# Redesigning an antibody against a bacterial redoxin domain, one substitution at a time

The target is a redoxin domain-containing protein from Flavobacteriia.

Target sequence: MQPTKLDKQLFLELIHDFENLRQWVYKGNKPAIIHFTAEWCAPCNEMRERLQKLAVEYNGAVEFYEVNVDEEEELAIEFGIVNIPSVLFIPEHGEPMMQPGPVAEQVLKGVIDKVLLELFRSAG

Starting antibody, heavy and light variable domains: VH: QVQLVQSGAEVKKPGASVKVSCKASGYTFTDHFIGWFRQAPGQGLEWIGDIAPKKGNTNYNEIFKGKATMTADTSTNTAYMELSSLRSEDTAVYYCSRELAPFIFDYWGQGTLVTVSS VL: DIQMTQRPDSLSASVGDRVTMSCKSSQSINPGSIYGNPVTWYQQKPGQPPKLLIYWISIRASGVPDRFSGSGSGTDFTFTISSLQPEDIATYYCQNFRGNSLTFGQGTKVEIK

Folding the sequences together gives this model.
Amino acid sequence: MQPTKLDKQLFLELIHDFENLRQWVYKGNKPAIIHFTAEWCAPCNEMRERLQKLAVEYNGAVEFYEVNVDEEEELAIEFGIVNIPSVLFIPEHGEPMMQPGPVAEQVLKGVIDKVLLELFRSAG
Amino acid sequence: QVQLVQSGAEVKKPGASVKVSCKASGYTFTDHFIGWFRQAPGQGLEWIGDIAPKKGNTNYNEIFKGKATMTADTSTNTAYMELSSLRSEDTAVYYCSRELAPFIFDYWGQGTLVTVSS
Amino acid sequence: DIQMTQRPDSLSASVGDRVTMSCKSSQSINPGSIYGNPVTWYQQKPGQPPKLLIYWISIRASGVPDRFSGSGSGTDFTFTISSLQPEDIATYYCQNFRGNSLTFGQGTKVEIK
């Protein structure tokens, strides 16, 4: 699965209207992951592959997005992106979490299962 | 070029009010919060509040609630800050500034001196 | 609210000296939040508005010379001028926020000997 590319306008429409709201108000109806990346970023290729695999595995339970920081400078500045890859984890409710740097696949799955989907009690 | 041009200096008596203007140019006014700050003579910077010009959403420092009122006019690209019930301790230079990112302010107006004297 | 305490209140140094000042917050910003540590540094020369120098702890604003730098973590943050120049005479303010509360430090005044 290919992640949806976000530009500034799509971010404002789908994620959070930071032009009008000081406080985080997520607009989506399911958890999301945003990968901040660029073409020149070699470790981002591995992250992209991991996230594509997880997008298939989770079968639409989590939305997967990508922001190219060279094309979307305003988004990179808005969120203080100095290191790529960086990954924003967005729960359906509550505060999101930014993780700078590459994230191992087992860590991604742990965050998705335990934090985004809250599945630890149902996993038996 | 991004510019914020403020209204001129004001001299007021205690109990009066003052309204400072901040005219923006060189960028899309509705895309950025405008912050308001003051600096009393010889003192540091104090945040008054900020406003999102498109919808008029405001956030105030607690100590300025009921004292300061911020508005914006998107037809003239101008933000306003009004202080009521002025006291001598309100004597300060008042600044507007454009927000670059959350609570980070990259362009500042030249300042407006408000003097409150009995 | 977060309190920001700067040290020293003032300093005097020679042209070419390395100048360092600190900013300490009363509370740590929650690590891993969307905004991380939003520590910001401004320069203000007498009779002028503040000028943004550093944001997000260590990112230099556009057009700011590379002699200016910021660092830190937790509650302790540092601003450095690697080689003081005559035009760097100013008061330097740190700033941080938590929730909707924005707080400046009291400032550090830098003078040339």
């Amino acid at each position: 699965m290919q992640p949806t590319k976000l530009d500034k306008q799509l971010f404002l429409e789908l994620i959070h209207d930071f032009e009008n709201l000081r406080q985080w108000v997520y607009k989506g109806n399911k958890p999301a992951i945003i990968h901040f990346t660029a073409e020149w970023c070699a470790p981002c290729n591995e992250m992209r592959e991991r996230l594509q695999k997880l997008a298939v595995e989770y079968n639409g339970a989590v939305e997967f997005y990508e922001v190219n920081v060279d094309e979307e400078e305003e988004l990179a500045i808005e969120f203080g992106i100095v290191n790529i890859p960086s990954v924003l984890f967005i729960p359906e409710h509550g505060e999101p979490m930014m993780q700078p740097g590459p994230v191992a696949e087992q860590v991604l799955k742990g965050v998705i299962d335990k934090v985004l989907l809250e599945l630890f009690r149902s996993a038996g | 070029q991004v510019q914020l041009v403020q209204s001129g200096a004001e001299v007021k008596k205690p109990g009066a009010s003052v309204k400072v203007s901040c005219k923006a140019s060189g960028y899309t006014f509705t895309d950025h919060f405008i912050g308001w700050f003051r600096q009393a003579p010889g003192q540091g910077l104090e945040w008054i509040g900020d406003i999102a010009p498109k919808k008029g959403n405001t956030n105030y420092n607690e100590i300025f609630k009921g004292k300061a009122t911020m508005t914006a006019d998107t037809s003239t690209n101008t933000a306003y800050m009004e202080l009521s019930s002025l006291r001598s301790e309100d004597t300060a230079v008042y600044y507007c500034s454009r927000e670059l990112a959350p609570f980070i302010f990259d362009y500042w107006g030249q300042g407006t001196l408000v003097t409150v004297s009995s | 609210d977060i309190q920001m305490t700067q040290r020293p209140d003032s300093l005097s140094a020679s042209v070419g000296d390395r100048v360092t000042m600190s900013c300490k917050s009363s509370q740590s910003i929650n690590p891993g939040s969307i905004y991380g540590n939003p520590v910001t540094w401004y320069q203000q020369k007498p009779g002028q508005p503040p000028k943004l120098l550093i944001y997000w702890i260590s990112i230099r604003a556009s057009g700011v010379p590379d002699r200016f730098s910021g660092s830190g973590s937790g509650t302790d943050f540092t601003f450095t001028i690697s080689s003081l120049q005559p035009e760097d005479i100013a008061t330097y303010y740190c700033q941080n926020f938590r929730g909707n509360s924005l707080t400046f430090g009291q400032g550090t005044k830098v003078e040339i000997k």

Structures and outcomes alike are computed, not measured: each effect comes from comparing how a structure prediction model scores the interface before and after a change. Residues are numbered sequentially along each chain.

## Round 1: light N100K

What happens when a neutral side chain near a target arginine becomes a positive one? Light N100 sits in the third light-chain loop, CDR-L3, where it only grazes the target's R22 and Q23. The substitution puts a lysine there.

Result: a large predicted loss, so the parent stays as it is. The model no longer finds a dependable placement for the complex, leaving no new contacts to read. A likely reason is charge: lysine and the target's R22 are both positive and should repel.

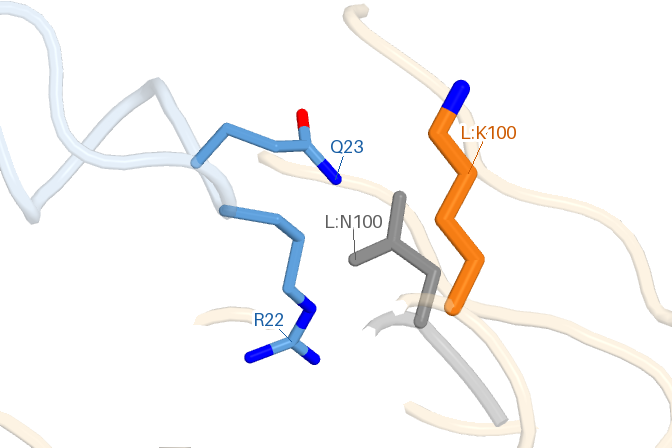
Close-up of light N100K, with the old side chain in gray, the new one in orange and the target's R22 and Q23 in blue. In every panel, a dashed line is a polar contact in that particular model; some don't hold up in repeat predictions, and the text doesn't count them.

## Round 2: heavy D50F

Can an aromatic ring replace an acid that faces an arginine? Heavy D50, in CDR-H2, forms a salt bridge with the target's R22. Phenylalanine is large and carries no charge.

Result: the predicted loss is large, and D50 remains in the parent. The modelled complex has no reliable arrangement with F50. Phenylalanine cannot form the salt bridge, which probably accounts for much of the damage.

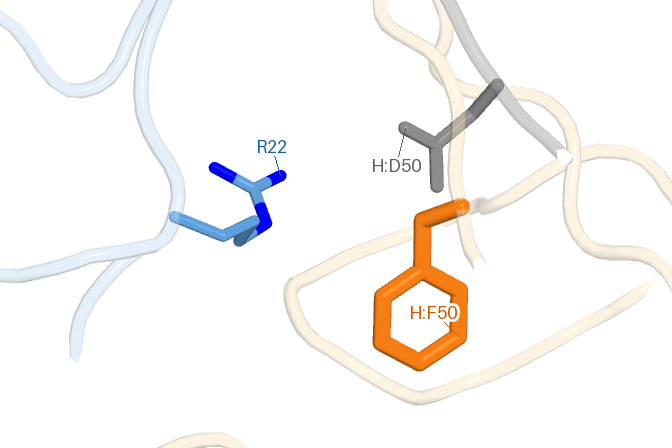
Close-up of heavy D50F beside the target's R22.

## Round 3: heavy K55S

Does CDR-H2 need a long side chain at position 55? Heavy K55 lies against the target's N20. Serine is much shorter and has no charge.

Result: a predicted loss, plain but not among the largest. The parent keeps K55. S55 does make a hydrogen bond to N20, and heavy F33 picks up contact with the target's L21, yet neither makes up the difference. The likely cost is lysine's reach and its positive charge.

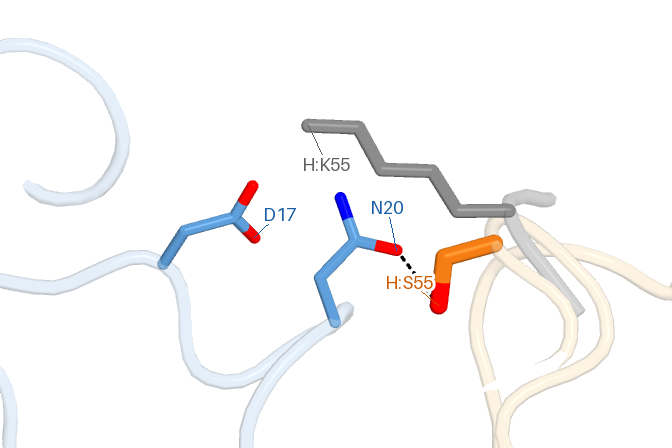
Close-up of heavy K55S with the target's D17 and N20.

## Round 4: light N100Y

If not lysine, would a tyrosine serve better at light position 100? The parent still has N100 there, skimming R22 and Q23. Tyrosine offers a broad ring and a polar hydroxyl.

Result: tyrosine also brings a predicted loss, and N100 stays. On paper the new residue does more, resting against R22 and Q23 and hydrogen-bonding to the target's E95. The contacts therefore don't explain the outcome; the ring's bulk may be part of it.

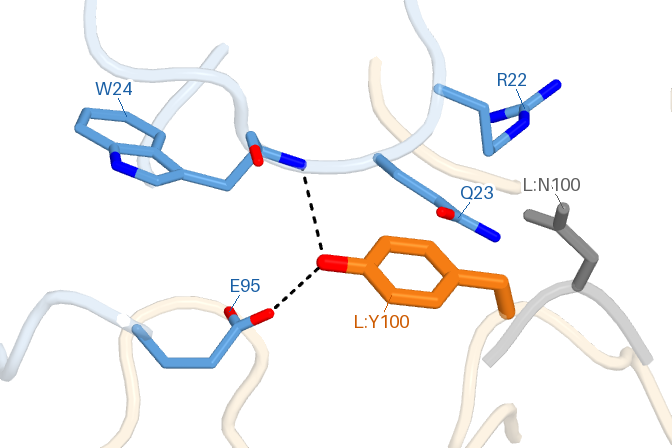
Close-up of light N100Y with the target's R22, Q23, W24 and E95.

## Round 5: heavy N59I

Could a greasy side chain take over from a polar one at heavy position 59? N59, in CDR-H2, sits against the target's R22. Isoleucine is similar in size but purely hydrophobic.

Result: a large predicted loss; the parent is unchanged. The model gives no trustworthy pose from which to read I59's contacts. One plausible reason is that isoleucine has no polar group to offer beside a charged arginine.

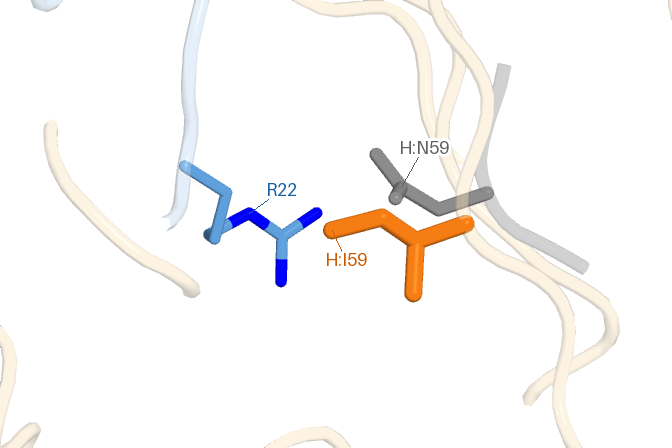
Close-up of heavy N59I beside the target's R22.

## Round 6: heavy D50W

Might the largest aromatic residue succeed at heavy position 50? D50 still holds its salt bridge with R22 in the parent. Tryptophan is bulkier than phenylalanine and also uncharged.

Result: another large predicted loss, and D50 stays. Once again the model cannot settle on how the two proteins fit together. Like phenylalanine, tryptophan lacks the negative charge that pairs with R22, though its bulk may contribute too.

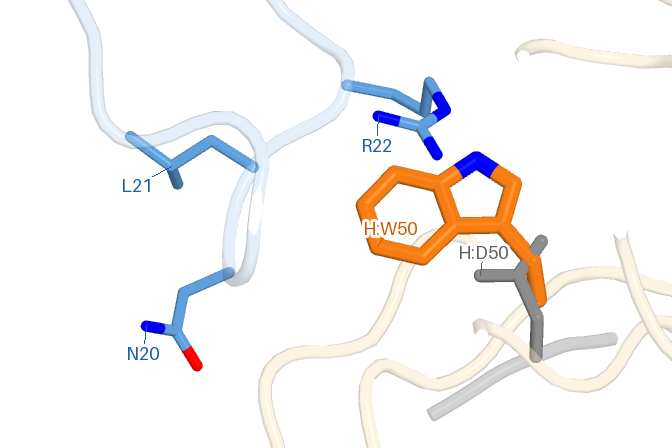
Close-up of heavy D50W with the target's N20, L21 and R22.

## Round 7: heavy D31T

Is an acid worth keeping where it meets both a positive and a negative target residue? Heavy D31, in CDR-H1, forms a salt bridge with the target's K8 but also rests against E19, whose charge matches its own. Threonine is small, polar and neutral.

Result: a predicted gain, so D31T is carried forward into a new parent. T31 still rests against E19, while the bridge to K8 is gone. Relief from the repulsion between two acids probably outweighs that lost bridge.

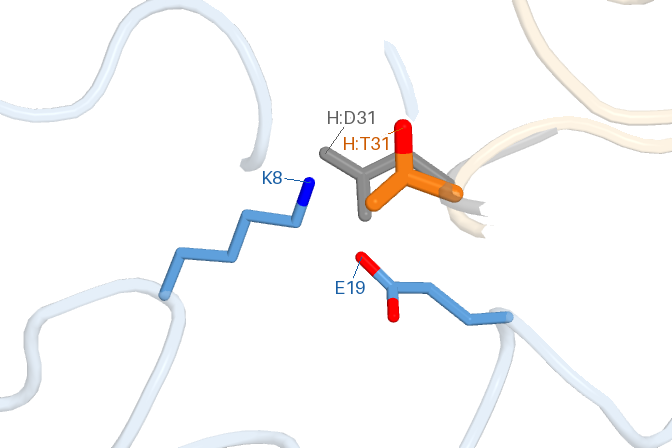
Close-up of heavy D31T with the target's K8 and E19.

## Round 8: heavy P102R

What can a long, charged side chain do at the tip of the binder's CDR-H3? Heavy P102 rests against the target's E78. Arginine replaces a compact, nonpolar residue.

Result: the prediction improves again, and the parent now carries D31T + P102R. The R102 side chain hydrogen-bonds to the backbone of the target's R22, and the binder's own backbone at this position hydrogen-bonds to E78. Nearby, light Y55 meets I77 and light W56 reaches F79. Arginine also comes close to R22's like charge, but its hydrogen bonds, which proline's side chain cannot make, probably more than compensate.

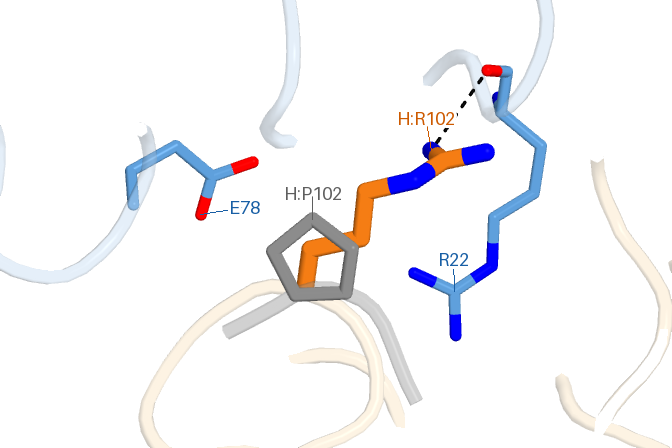
Close-up of heavy P102R with the target's R22 and E78.

## Round 9: heavy K54R

Does exchanging one positive residue for another matter at the edge of CDR-H2? Heavy K54 is only marginally in touch with the target's N20. Arginine keeps the charge and changes the shape of the group carrying it.

Result: no clear predicted change, so the parent keeps K54. R54 gains a salt bridge with the target's E19, but the prediction hardly moves. Such a bridge may cost about as much in lost contact with water as it returns.

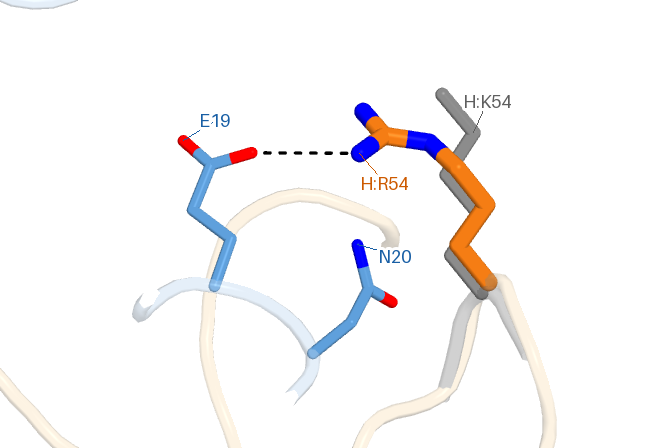
Close-up of heavy K54R with the target's E19 and N20.

## Round 10: light I34L

Can merely moving a branch in a hydrophobic side chain make a difference? Light I34, in CDR-L1, sits in a greasy patch made by the target's W24, F79, L88 and P96. Leucine has the same atoms, arranged differently.

Result: a predicted gain, and I34L joins the parent beside heavy D31T + P102R. L34 touches the same four target residues, so the contact list doesn't explain the improvement. A better fit of leucine's shape is possible.

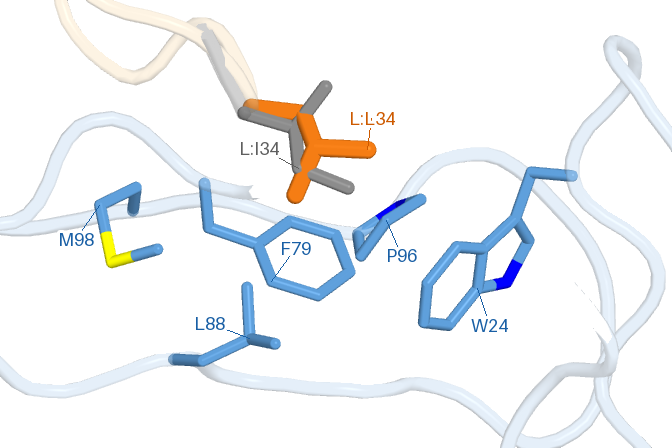
Close-up of light I34L with the target's W24, F79, L88, P96 and M98.

## Round 11: heavy R102Y

Would an aromatic residue do the work of the arginine now at heavy position 102? In the parent, R102's side chain hydrogen-bonds to the backbone of R22 and its own backbone bonds to E78. Tyrosine is polar at its tip but uncharged and shorter.

Result: a large predicted loss; R102 stays. Y102 lies against R22, and heavy L100 gains contact with I77, but both of the position's hydrogen bonds disappear. Their loss is the likeliest cause.

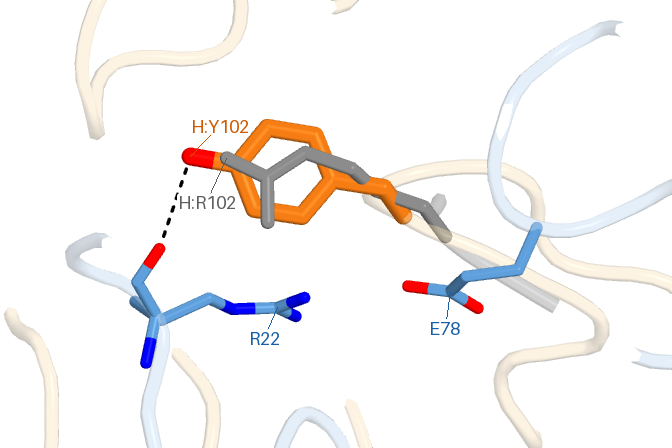
Close-up of heavy R102Y with the target's R22 and E78.

## Round 12: heavy E99K

What if the acid in CDR-H3 that faces R22 has its charge reversed? Heavy E99 forms a salt bridge with R22, although it also sits near the like-charged E78. Lysine is positive.

Result: the model predicts a large loss, and the parent keeps E99. K99 has only a glancing contact with the target's F18, and heavy R102 loses its hydrogen bond to R22's backbone. Heavy W47 and L100 find new contacts, on R22 and I77, without rescuing the design. Lysine probably repels R22 where glutamate attracted it.

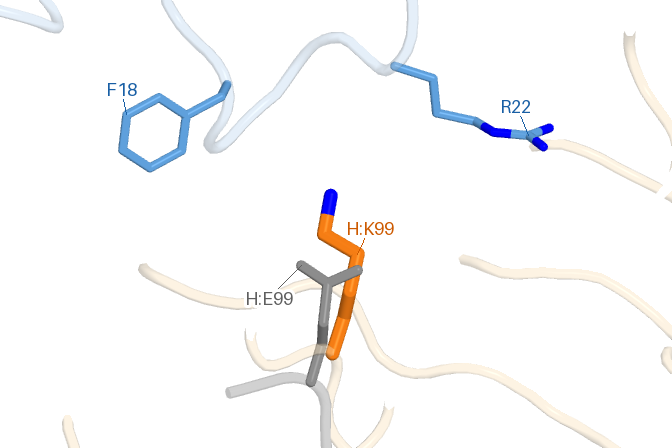
Close-up of heavy E99K with the target's F18 and R22.

## Round 13: light V39P

Can a residue that doesn't touch the target still matter? Light V39 lies in CDR-L1 with no lasting target contact. Proline makes the backbone more rigid.

Result: a predicted loss, so V39 stays. P39 doesn't reach the target either, but light N100 loses its contact with R22. Proline's limits on the backbone may disturb the loop, though the contacts alone don't prove it.

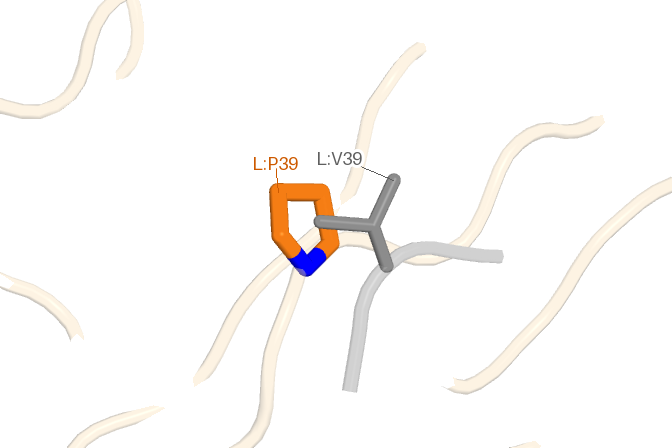
Close-up of light V39P, with no target residue close enough to be drawn.

## Round 14: heavy N59H

Would a polar ring be accepted at heavy position 59, next to R22? N59 still rests against that arginine in the parent. Histidine is larger but, unlike isoleucine, keeps polar character.

Result: a predicted loss, and N59 is retained. H59 touches R22 just as asparagine does, so the contacts give no explanation. Nor is polarity alone enough at this position.

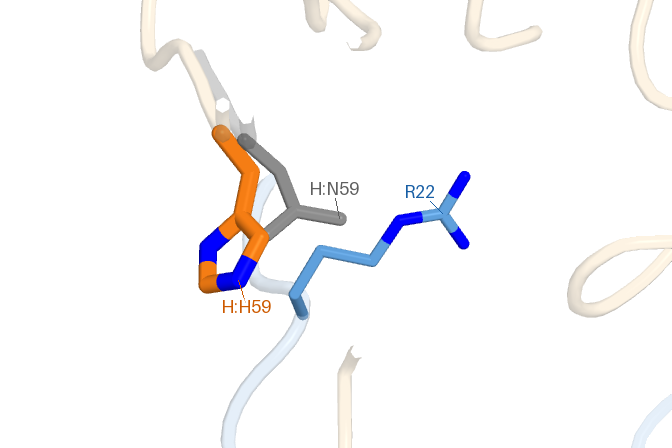
Close-up of heavy N59H beside the target's R22.

## Round 15: heavy N59L

Does leucine, a more flexible hydrophobic residue, fare differently at heavy position 59? It would replace the same asparagine against R22.

Result: a large predicted loss, leaving the parent intact. L59 still rests against R22, but heavy K55 loses its backbone hydrogen bond to N20 and light N100 loses touch with R22. As with isoleucine, the missing polar group is a plausible cause.

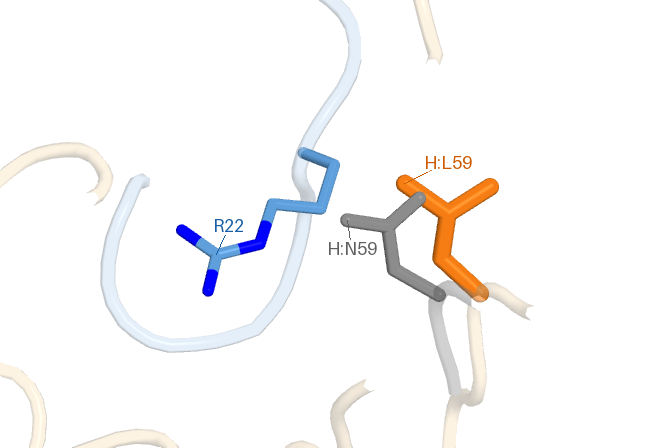
Close-up of heavy N59L beside the target's R22.

The best design overall carries heavy D31T + P102R and light I34L, with a large predicted gain over the start.

Final antibody, heavy and light variable domains: VH: QVQLVQSGAEVKKPGASVKVSCKASGYTFTTHFIGWFRQAPGQGLEWIGDIAPKKGNTNYNEIFKGKATMTADTSTNTAYMELSSLRSEDTAVYYCSRELARFIFDYWGQGTLVTVSS VL: DIQMTQRPDSLSASVGDRVTMSCKSSQSINPGSLYGNPVTWYQQKPGQPPKLLIYWISIRASGVPDRFSGSGSGTDFTFTISSLQPEDIATYYCQNFRGNSLTFGQGTKVEIK

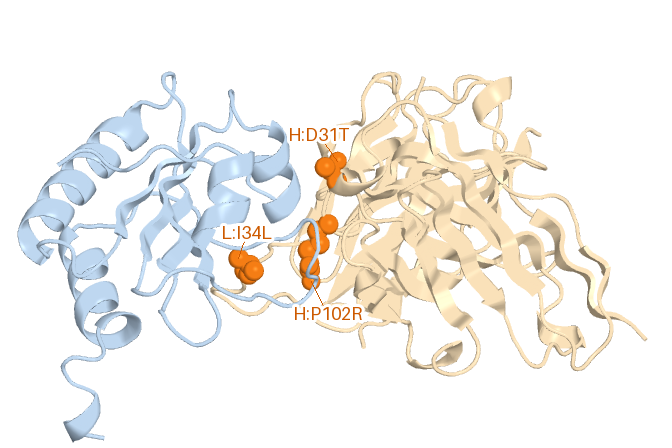
The whole final complex, with the target in pale blue, the binder in pale orange and the side chains that differ from the start as orange spheres.

## What this target wants from a binder

The predictions favor a binder organized around the target's R22. Heavy D50 and E99 both pair with it, and the tested replacements, aromatic at 50 and positive at 99, cost a great deal. Keep acids at both places. Heavy 59 favors asparagine: isoleucine, leucine and histidine all lose, so touching R22 isn't enough.

Near the target's acids, the predictions favor a neutral threonine at heavy 31 and a long, positive lysine at heavy 55. Heavy 54 seems tolerant of either lysine or arginine. At heavy 102, arginine is favored over both proline and tyrosine, probably for its hydrogen bonding.

On the light chain, position 34 wants a hydrophobic side chain for the patch around W24 and F79, with leucine ahead of isoleucine. Position 100 favors a modest, neutral asparagine over lysine or tyrosine. Avoid proline at 39, even though that residue doesn't touch the target.

Other contacts, such as heavy F33 on N20 and R22 or light W56 on G80, belong to the modelled interface but were never varied, so their importance remains open. The wider caution is that a new contact doesn't guarantee a gain: light N100Y and heavy K55S each add a hydrogen bond and still lose.